Scientist: A tryptophan sits among the helices at this site on a bacterial SMI1/KNR4 family protein, and a nanobody is modelled against it.

The target sequence is: MKLTDLSPLTARHRHHALSFTFGDFRADPALESLQWPDDVLEQFLFDHGDNAAFVYDYGGLDLRDITWRLETIPTADFHGIPTGASDAGCIESFADNPVHWISVRPPEIGRRWEDHGTWLRPPILIDRRLLDPSDTGLQVVEGRTRVGVLLGRLREELYVASHHEAWVGHP

The starting nanobody is: QVQLQESGGGLVQPGGSLRLSCAASGSNLIFDEMGWYRQAPGKQRELVAAITFVGVTFYADSVKGRFTISRDNAKNTVYLQMNSLKPEDTAVYYCTAFVEDIRAYYWGQGTQVTVSS

The predicted pose of the binder on its target:
């Protein structure tokens, strides 16, 4: 099952945003065979599944081949971490002014960074072998803003934790 | 309360050009993907073009090479330059945006483009 096979379901969020909730999405029988964590279903499929750029990067993934684990990732592993082609340069752009990008979000985001040196909601990473068996390492699928802020805070010598939670998709 | 306001639609002869604009108002939010959809009478709304925050672009095959999408992040505005217009481009053009932090899609009210001799 590929992301594009879910197009009728993912399109409902864009075209019925006022009435079609994540709860409605999650309850759809098409998703029962995935056994994905709710947070991954929401951030990956519900939020982005109808975005042209996201479908370009991830439309060919076999969603049933992915095993998700919530992992703790060292800060150093985010340096130079790749994204999909649609997100090229995004992390760098958000790293340029992390204080601004935090300030435009709900206040609990800023408090989390100040108190714990990390993001509130774990981003979504995948093992790049899911995209091409000859590739190595991890790729950011969702959370370019969060990773950008992390790297920007390091550059400005602001508090950053040594490790960060992330959802990691494995083959 | 995010609002998207389109402008620049109108009547144009085949082969002509129009430039659509869409400004997002009331926001200090990050607009990740912005784009244009269109809907002709009796047809489903279809993607025309999309652009990411960092400027990566996507086009429907029917408009590739004739239409150019661009954005000004400082103004939260997306543009659609439409060249070599054809009668089949006649539709209401809708601006759309996705705001990642609140996980919400937004639509403009639409602007009519009519290509007719």
């Amino acid at each position: 099952m590929k992301l594009t096979d879910l197009s009728p379901l993912t399109a409902r969020h864009r075209h019925h945003a006022l009435s079609f909730t994540f709860g409605d999405f999650r309850a759809d029988p098409a998703l029962e065979s995935l056994q994905w964590p709710d947070d991954v279903l929401e951030q990956f499929l519900f939020d982005h599944g109808d975005n042209a750029a996201f479908v370009y990067d991830y439309g060919g993934l076999d969603l049933r081949d992915i095993t998700w684990r919530l992992e703790t990732i060292p800060t150093a592993d985010f340096h130079g971490i790749p994204t999909g082609a649609s997100d090229a340069g995004c992390i760098e752009s958000f790293a340029d002014n992390p204080v601004h990008w935090i300030s435009v979000r709900p206040p609990e985001i800023g408090r989390r960074w100040e108190d714990h040196g990390t993001w509130l909601r774990p981003p979504i990473l995948i093992d790049r072998r899911l995209l091409d068996p000859s590739d190595t390492g991890l790729q950011v699928v969702e959370g370019r803003t969060r990773v950008g802020v992390l790297l920007g805070r390091l550059r400005e010598e602001l508090y950053v934790a040594s490790h960060h939670e992330a959802w990691v998709g494995h083959p | 309360q995010v609002q998207l306001q389109e402008s620049g639609g109108g009547l144009v002869q085949p082969g002509g050009s129009l430039r659509l604009s869409c400004a997002a108002s009331g926001s200090n939010l990050i607009f990740d993907e912005m784009g244009w959809y269109r809907q002709a009478p009796g047809k489903q709304r279809e993607l025309v073009a999309a652009i990411t925050f960092v400027g990566v672009t996507f086009y429907a095959d029917s408009v590739k090479g004739r239409f150019t999408i661009s954005r000004d992040n400082a103004k939260n505005t997306v543009y659609l330059q439409m060249n070599s217009l054809k009668p089949e481009d006649t539709a209401v053009y809708y601006c759309t945006a996705f705001v990642e932090d609140i996980r919400a899609y937004y639509w403009g009210q639409g602007t009519q483009v009519t290509v007719s001799s």

Numbering runs sequentially along each chain, with no antibody scheme. How do they meet?

Colleague: That tryptophan, Trp101, and nearby Phe94 meet the binder's Ile30 and Phe53. The binder's CDR3 loop lies across a charged stretch that includes the target's Asp47 and Arg105. All structures and outcomes here are computed, so experiments could show different effects on binding.

Scientist: The first mutant has the binder changes L29I in CDR1 and F58L in CDR2. How does it fare?

Colleague: It ranks far worse than the start, and no reliable pose emerges. Binder Leu29 only grazes the target's Val104, while Phe58 rests on target Ala52, Ala53 and Tyr56. Either change could be responsible.

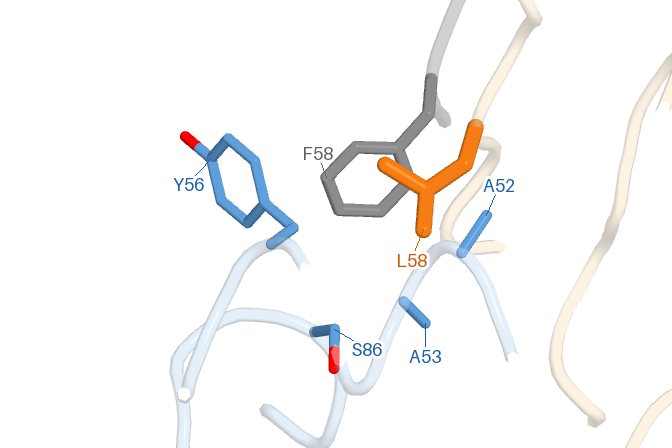
F58L is shown near target Ala52, Ala53 and Tyr56, with the old side chain gray, the new one orange and target residues blue. Throughout, dashed lines are the polar contacts of just the one model drawn; the text counts only contacts that most of the models share.

Scientist: What about V56F, in CDR2?

Colleague: That ranks higher and becomes the running best. Valine reaches only the target's Ser86, whereas phenylalanine also meets target Tyr56 and Ala85. The larger ring probably covers surface that valine leaves exposed.

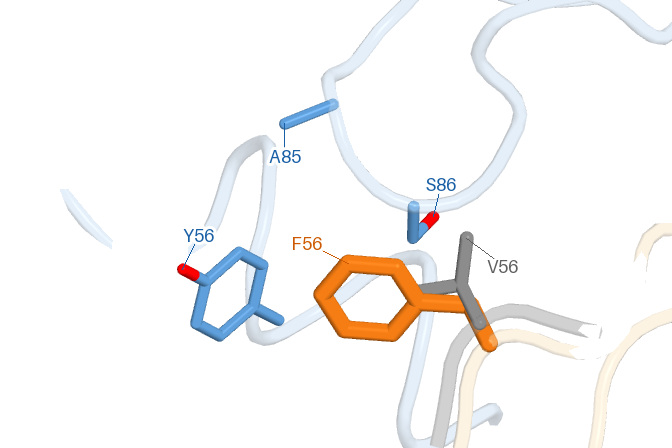
V56F is shown with target Tyr56, Ala85 and Ser86.

Scientist: And D32E in CDR1 with R103H in CDR3?

Colleague: The pair ranks better, so both are carried forward. Binder Asp32 is at the limit of its reach to target Arg144, and the longer glutamate forms a salt bridge, despite nearing target Glu142. Binder Arg103 pairs with target Asp47 but sits beside the like charge of target Arg121. Histidine hydrogen-bonds to both, plausibly easing repulsion, though the credit can't be divided.

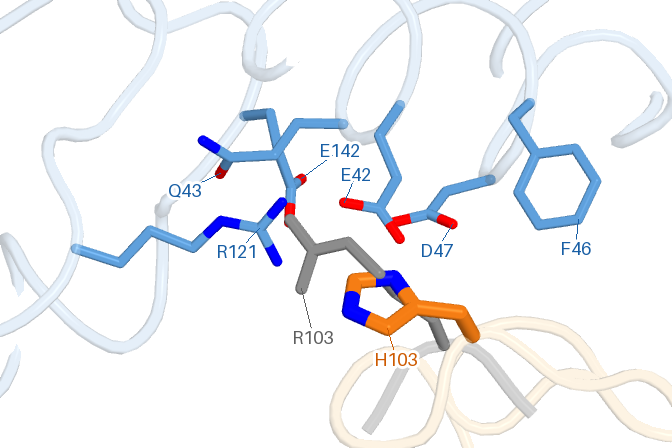
R103H is shown among target Glu42, Asp47 and Arg121.

Scientist: How do T52Q and F56I do in CDR2?

Colleague: They rank far lower than the running best, without a dependable pose. Binder Thr52 lies at the edge of target Ala53 and Ser86, where glutamine might not fit. Isoleucine, meanwhile, removes the ring that covers target Tyr56 and Ala85. Either could matter.

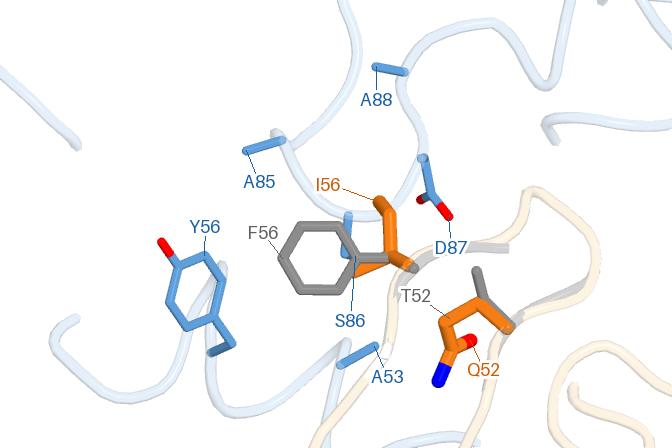
T52Q and F56I are laid onto the earlier design's pose, near target Ala53, Tyr56 and Ser86.

Scientist: Take E33Y in CDR1 with Y105H in CDR3.

Colleague: This mutant ranks higher and is the new running best. Binder Tyr33 gives up glutamate's salt bridge to target Arg14, but lies against target Asn51 and Ala53. Binder His105 loses tyrosine's contacts with target Arg14 and Asn51, while holding on to His13 and the Asp47 backbone. The pose shifts, so the gain may reflect a better overall fit.

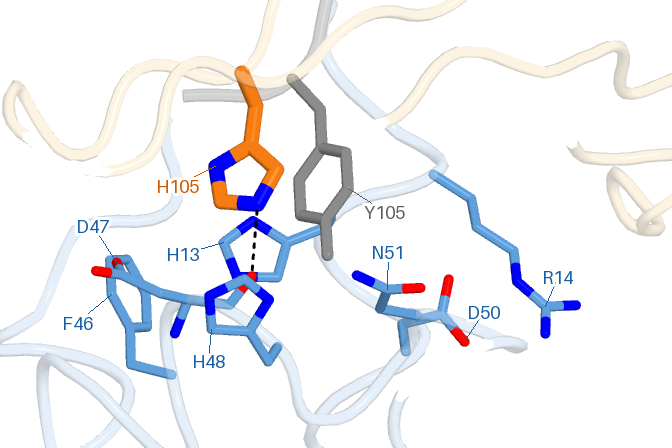
Y105H is shown with target His13, Arg14, Asp47 and Asn51.

Scientist: What happens with V54A and F56L, both in CDR2?

Colleague: The result ranks far worse. Binder Val54 sits against target Asp87 and Cys90, and alanine loses both. Leucine at 56 keeps target Tyr56 and Ser86 but misses Ala85. Shrinking both side chains probably loosens the loop's fit.

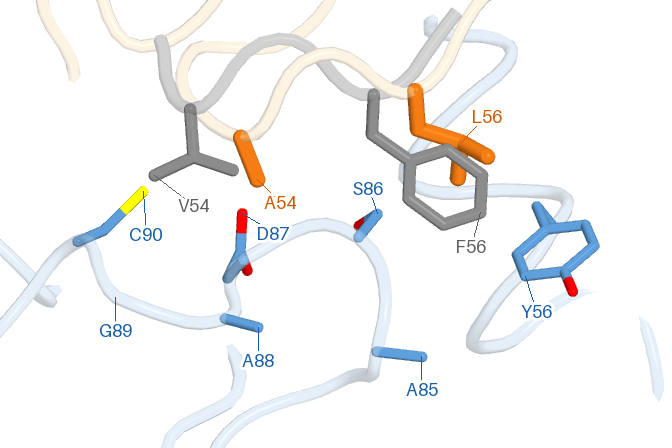
V54A and F56L are shown near target Tyr56, Ala85, Asp87 and Cys90.

Scientist: And Y33E with H103R, restoring two starting residues?

Colleague: Together they rank far lower. Binder Glu33 touches target Asn51 but doesn't recover its salt bridge to Arg14. Binder Arg103 pairs with target Glu42, yet loses histidine's hydrogen bonds and again approaches target Arg121. That repulsion may contribute.

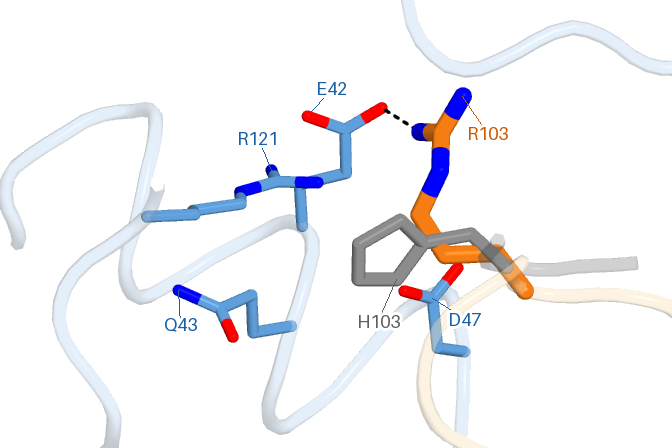
H103R is shown with target Glu42, Asp47 and Arg121.

Scientist: What does F53V do alone in CDR2?

Colleague: It ranks far worse. Phenylalanine meets both Phe94 and Trp101 on the target, while valine reaches only Phe94. As this is a single change, it is good evidence that the ring matters, probably by spanning the two aromatics.

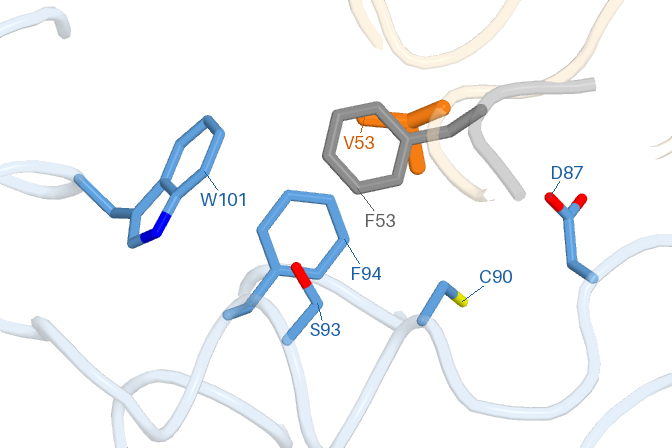
F53V is shown beside target Phe94 and Trp101.

Scientist: How about Y33E with F53L?

Colleague: That mutant also ranks far lower. Leucine is larger than valine, but it too touches target Phe94 and misses Trp101, suggesting that hydrophobicity alone isn't enough. Binder Glu33 hydrogen-bonds to the target backbone at Ala52 and Ala53, and its share of the loss is unclear.

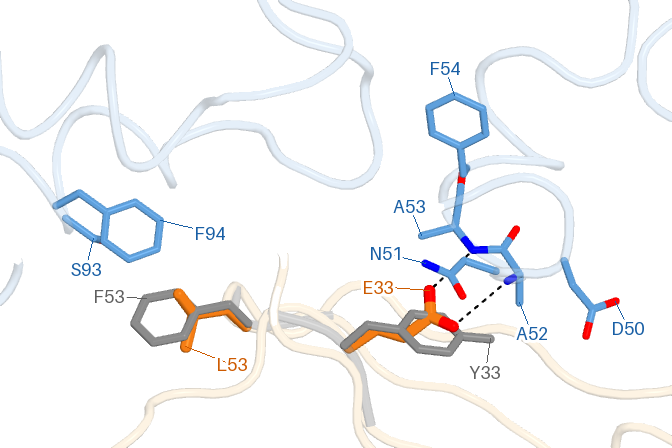
Y33E and F53L are shown near target Asn51, Ala52, Ala53 and Phe94.

Scientist: Where do F58M in CDR2 and I102L in CDR3 land?

Colleague: They rank better, and both join the running best. Flexible methionine keeps the ring's contacts with target Ala52, Ala53 and Tyr56, though not Ser86. Binder Leu102 loses isoleucine's contact with target Pro106. Those local losses don't explain the gain. Adjustments elsewhere might: binder Ile30 reaches target Val104, binder Phe56 reaches target Ala53, and binder Glu32 swaps target Arg105 for Arg144.

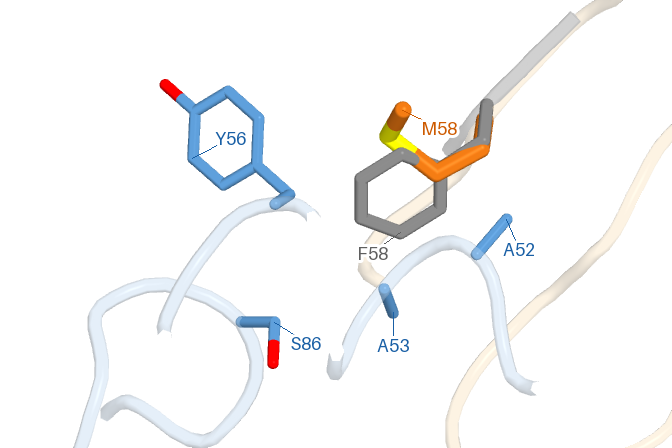
F58M is shown with target Ala52, Ala53, Tyr56 and Ser86.

Scientist: What of Y33A with H105Y?

Colleague: This one ranks lower. Alanine loses binder Tyr33's contact with target Asn51. Binder Tyr105 reaches that asparagine and target Arg14, while framework Arg45 loses its hydrogen bonds to Arg14. The contacts gained apparently don't offset those lost.

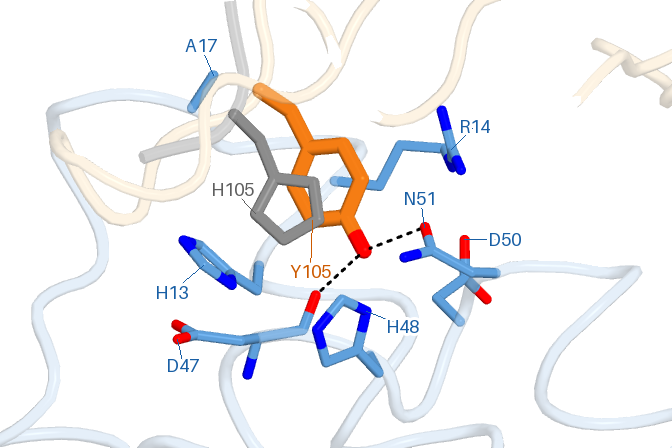
H105Y is shown with target His13, Arg14, Asp47 and Asn51.

Scientist: Suppose the changes are L29D and F56K.

Colleague: The design then ranks far worse. Binder Asp29 gains a salt bridge to target Arg105 that leucine cannot make. But lysine at 56 touches only target Ser86, giving up Ala53, Tyr56 and Ala85. A charged chain seems a poor match for that uncharged patch, although neither change is tested alone.

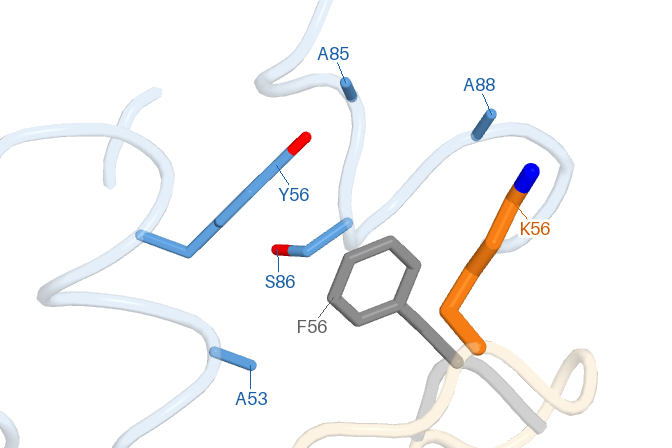
F56K is shown near target Ala53, Tyr56, Ala85 and Ser86.

Scientist: And E100L with D101R, in CDR3?

Colleague: Far lower is where they rank. Leucine touches target Asp47 and Glu142, but forfeits glutamate's salt bridge to target Arg146 and hydrogen bond to Thr145. Binder Asp101 pairs with target Arg105, whereas arginine brings a like charge there. This arginine-rich area appears to favor acidic partners.

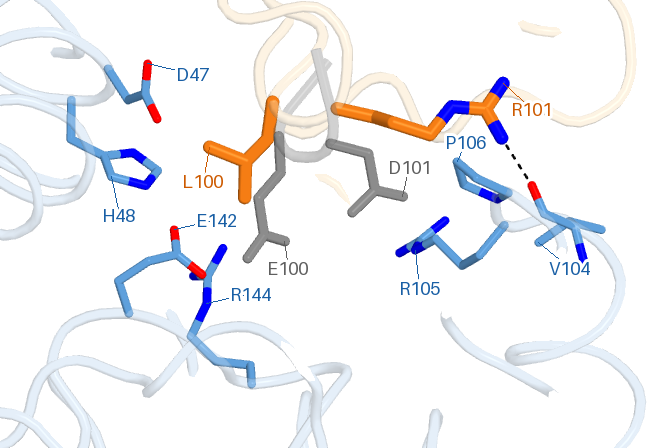
E100L and D101R are shown near target Asp47, Arg105, Glu142 and Arg144.

Scientist: What does F98Y do in the same loop?

Colleague: It ranks worse. The ring stays against target Asp47 and His48, and its hydroxyl adds a hydrogen bond to target Glu142. Elsewhere, binder Ile30 loses target Val104 and binder Phe56 loses target Ala53. Perhaps accommodating the hydroxyl costs more than it returns.

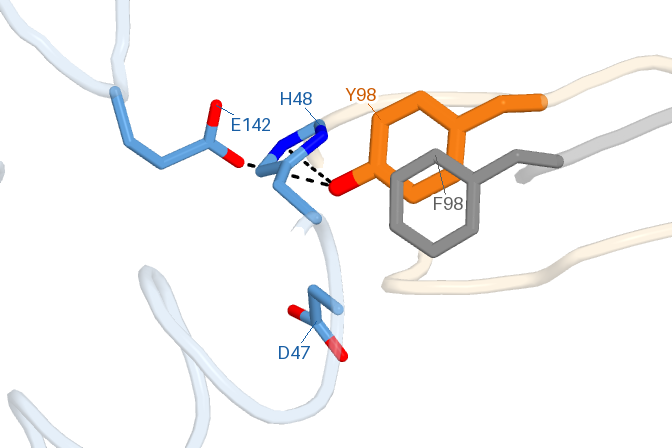
F98Y is shown with target Asp47, His48 and Glu142.

Scientist: And F98Y together with H103R?

Colleague: That combination ranks far worse. Binder Tyr98 now hydrogen-bonds to target Asp47. Binder Arg103 forms salt bridges with target Glu42 and Asp47, but faces Arg121 where histidine made a hydrogen bond. The drop exceeds that of F98Y alone, which points to a cost from arginine.

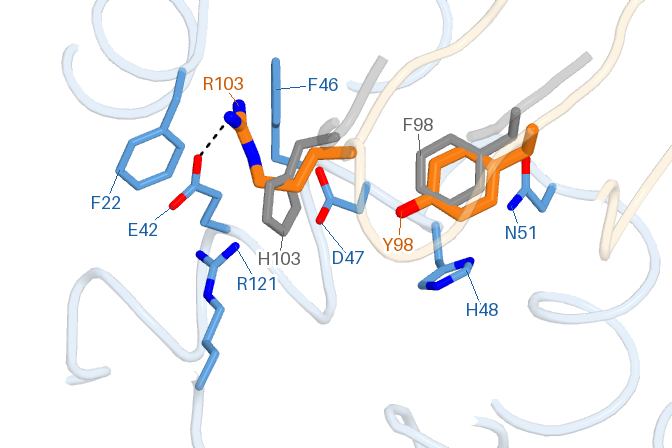
F98Y and H103R are shown among target Glu42, Asp47, His48 and Arg121.

Scientist: How does I30F fare in CDR1?

Colleague: It ranks about level, so the running best keeps isoleucine. Both side chains meet target Phe94 and Trp101, and phenylalanine trades packing on target Val104 for a backbone hydrogen bond to it. Either hydrophobic shape seems acceptable.

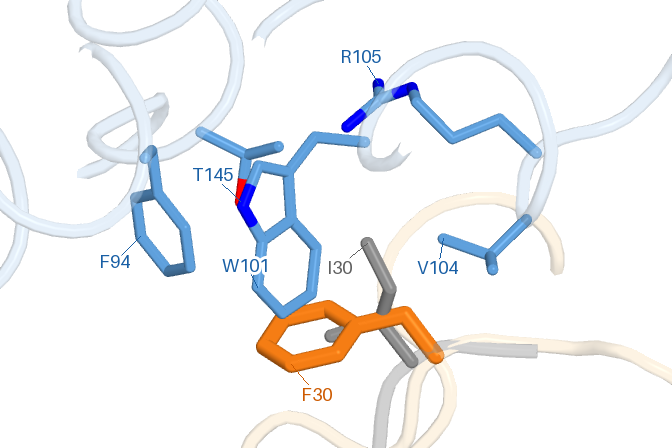
I30F is shown beside target Phe94, Trp101 and Val104.

Scientist: What about N28D in CDR1 with F53Q in CDR2?

Colleague: The mutant ranks lower. Binder Asn28 rests on target Val104, which aspartate only brushes. Glutamine at 53 keeps target Phe94 and hydrogen-bonds to Ser93, but loses Trp101, as valine and leucine do. Its hydrogen bond might soften the loss, though the paired change leaves that uncertain.

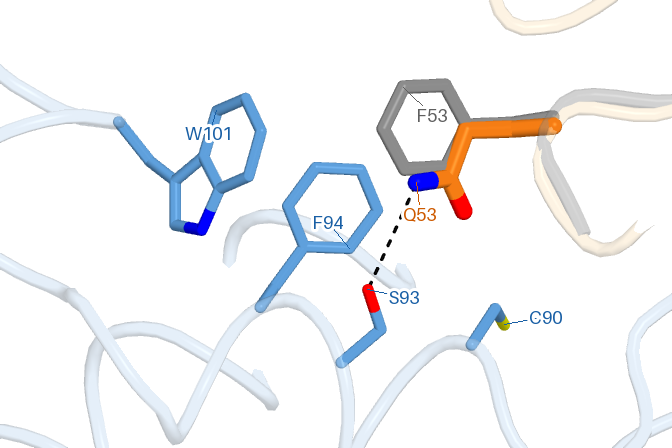
F53Q is shown with target Ser93, Phe94 and Trp101.

Scientist: Which design is best overall?

Colleague: The one carrying D32E, E33Y, V56F, F58M, I102L, R103H and Y105H. It ranks far better than the start, and its interface is predicted with confidence.

Its sequence is: QVQLQESGGGLVQPGGSLRLSCAASGSNLIFEYMGWYRQAPGKQRELVAAITFVGFTMYADSVKGRFTISRDNAKNTVYLQMNSLKPEDTAVYYCTAFVEDLHAHYWGQGTQVTVSS

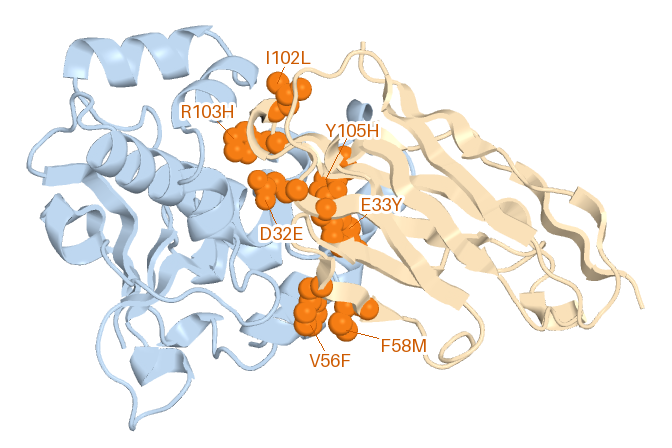
The final complex has the target pale blue, the binder pale orange and side chains that differ from the start as orange spheres.

Scientist: So what does this target want from a binder?

Colleague: The predictions favor phenylalanine at binder position 53, spanning target Phe94 and Trp101, with isoleucine or phenylalanine at 30 alongside. They favor another phenylalanine at 56, over target Tyr56, Ala85 and Ser86, and an unmodified phenylalanine at 98, against target Asp47 and His48. Those three rings have support from single changes.

From paired changes, they favor acidic residues at binder 32, 100 and 101, facing target Arg144, Arg146 and Arg105, and histidine at 103, between target Asp47 and Arg121. Binder Tyr33 with His105, Val54 and Met58 complete the preferred surface.

They disfavor smaller or non-aromatic side chains at binder 53 and 56, a hydroxyl at 98, and arginine at 101 or 103, next to the target's own arginines. An added salt bridge or hydrogen bond is no guarantee of a higher rank, especially when packing is lost elsewhere.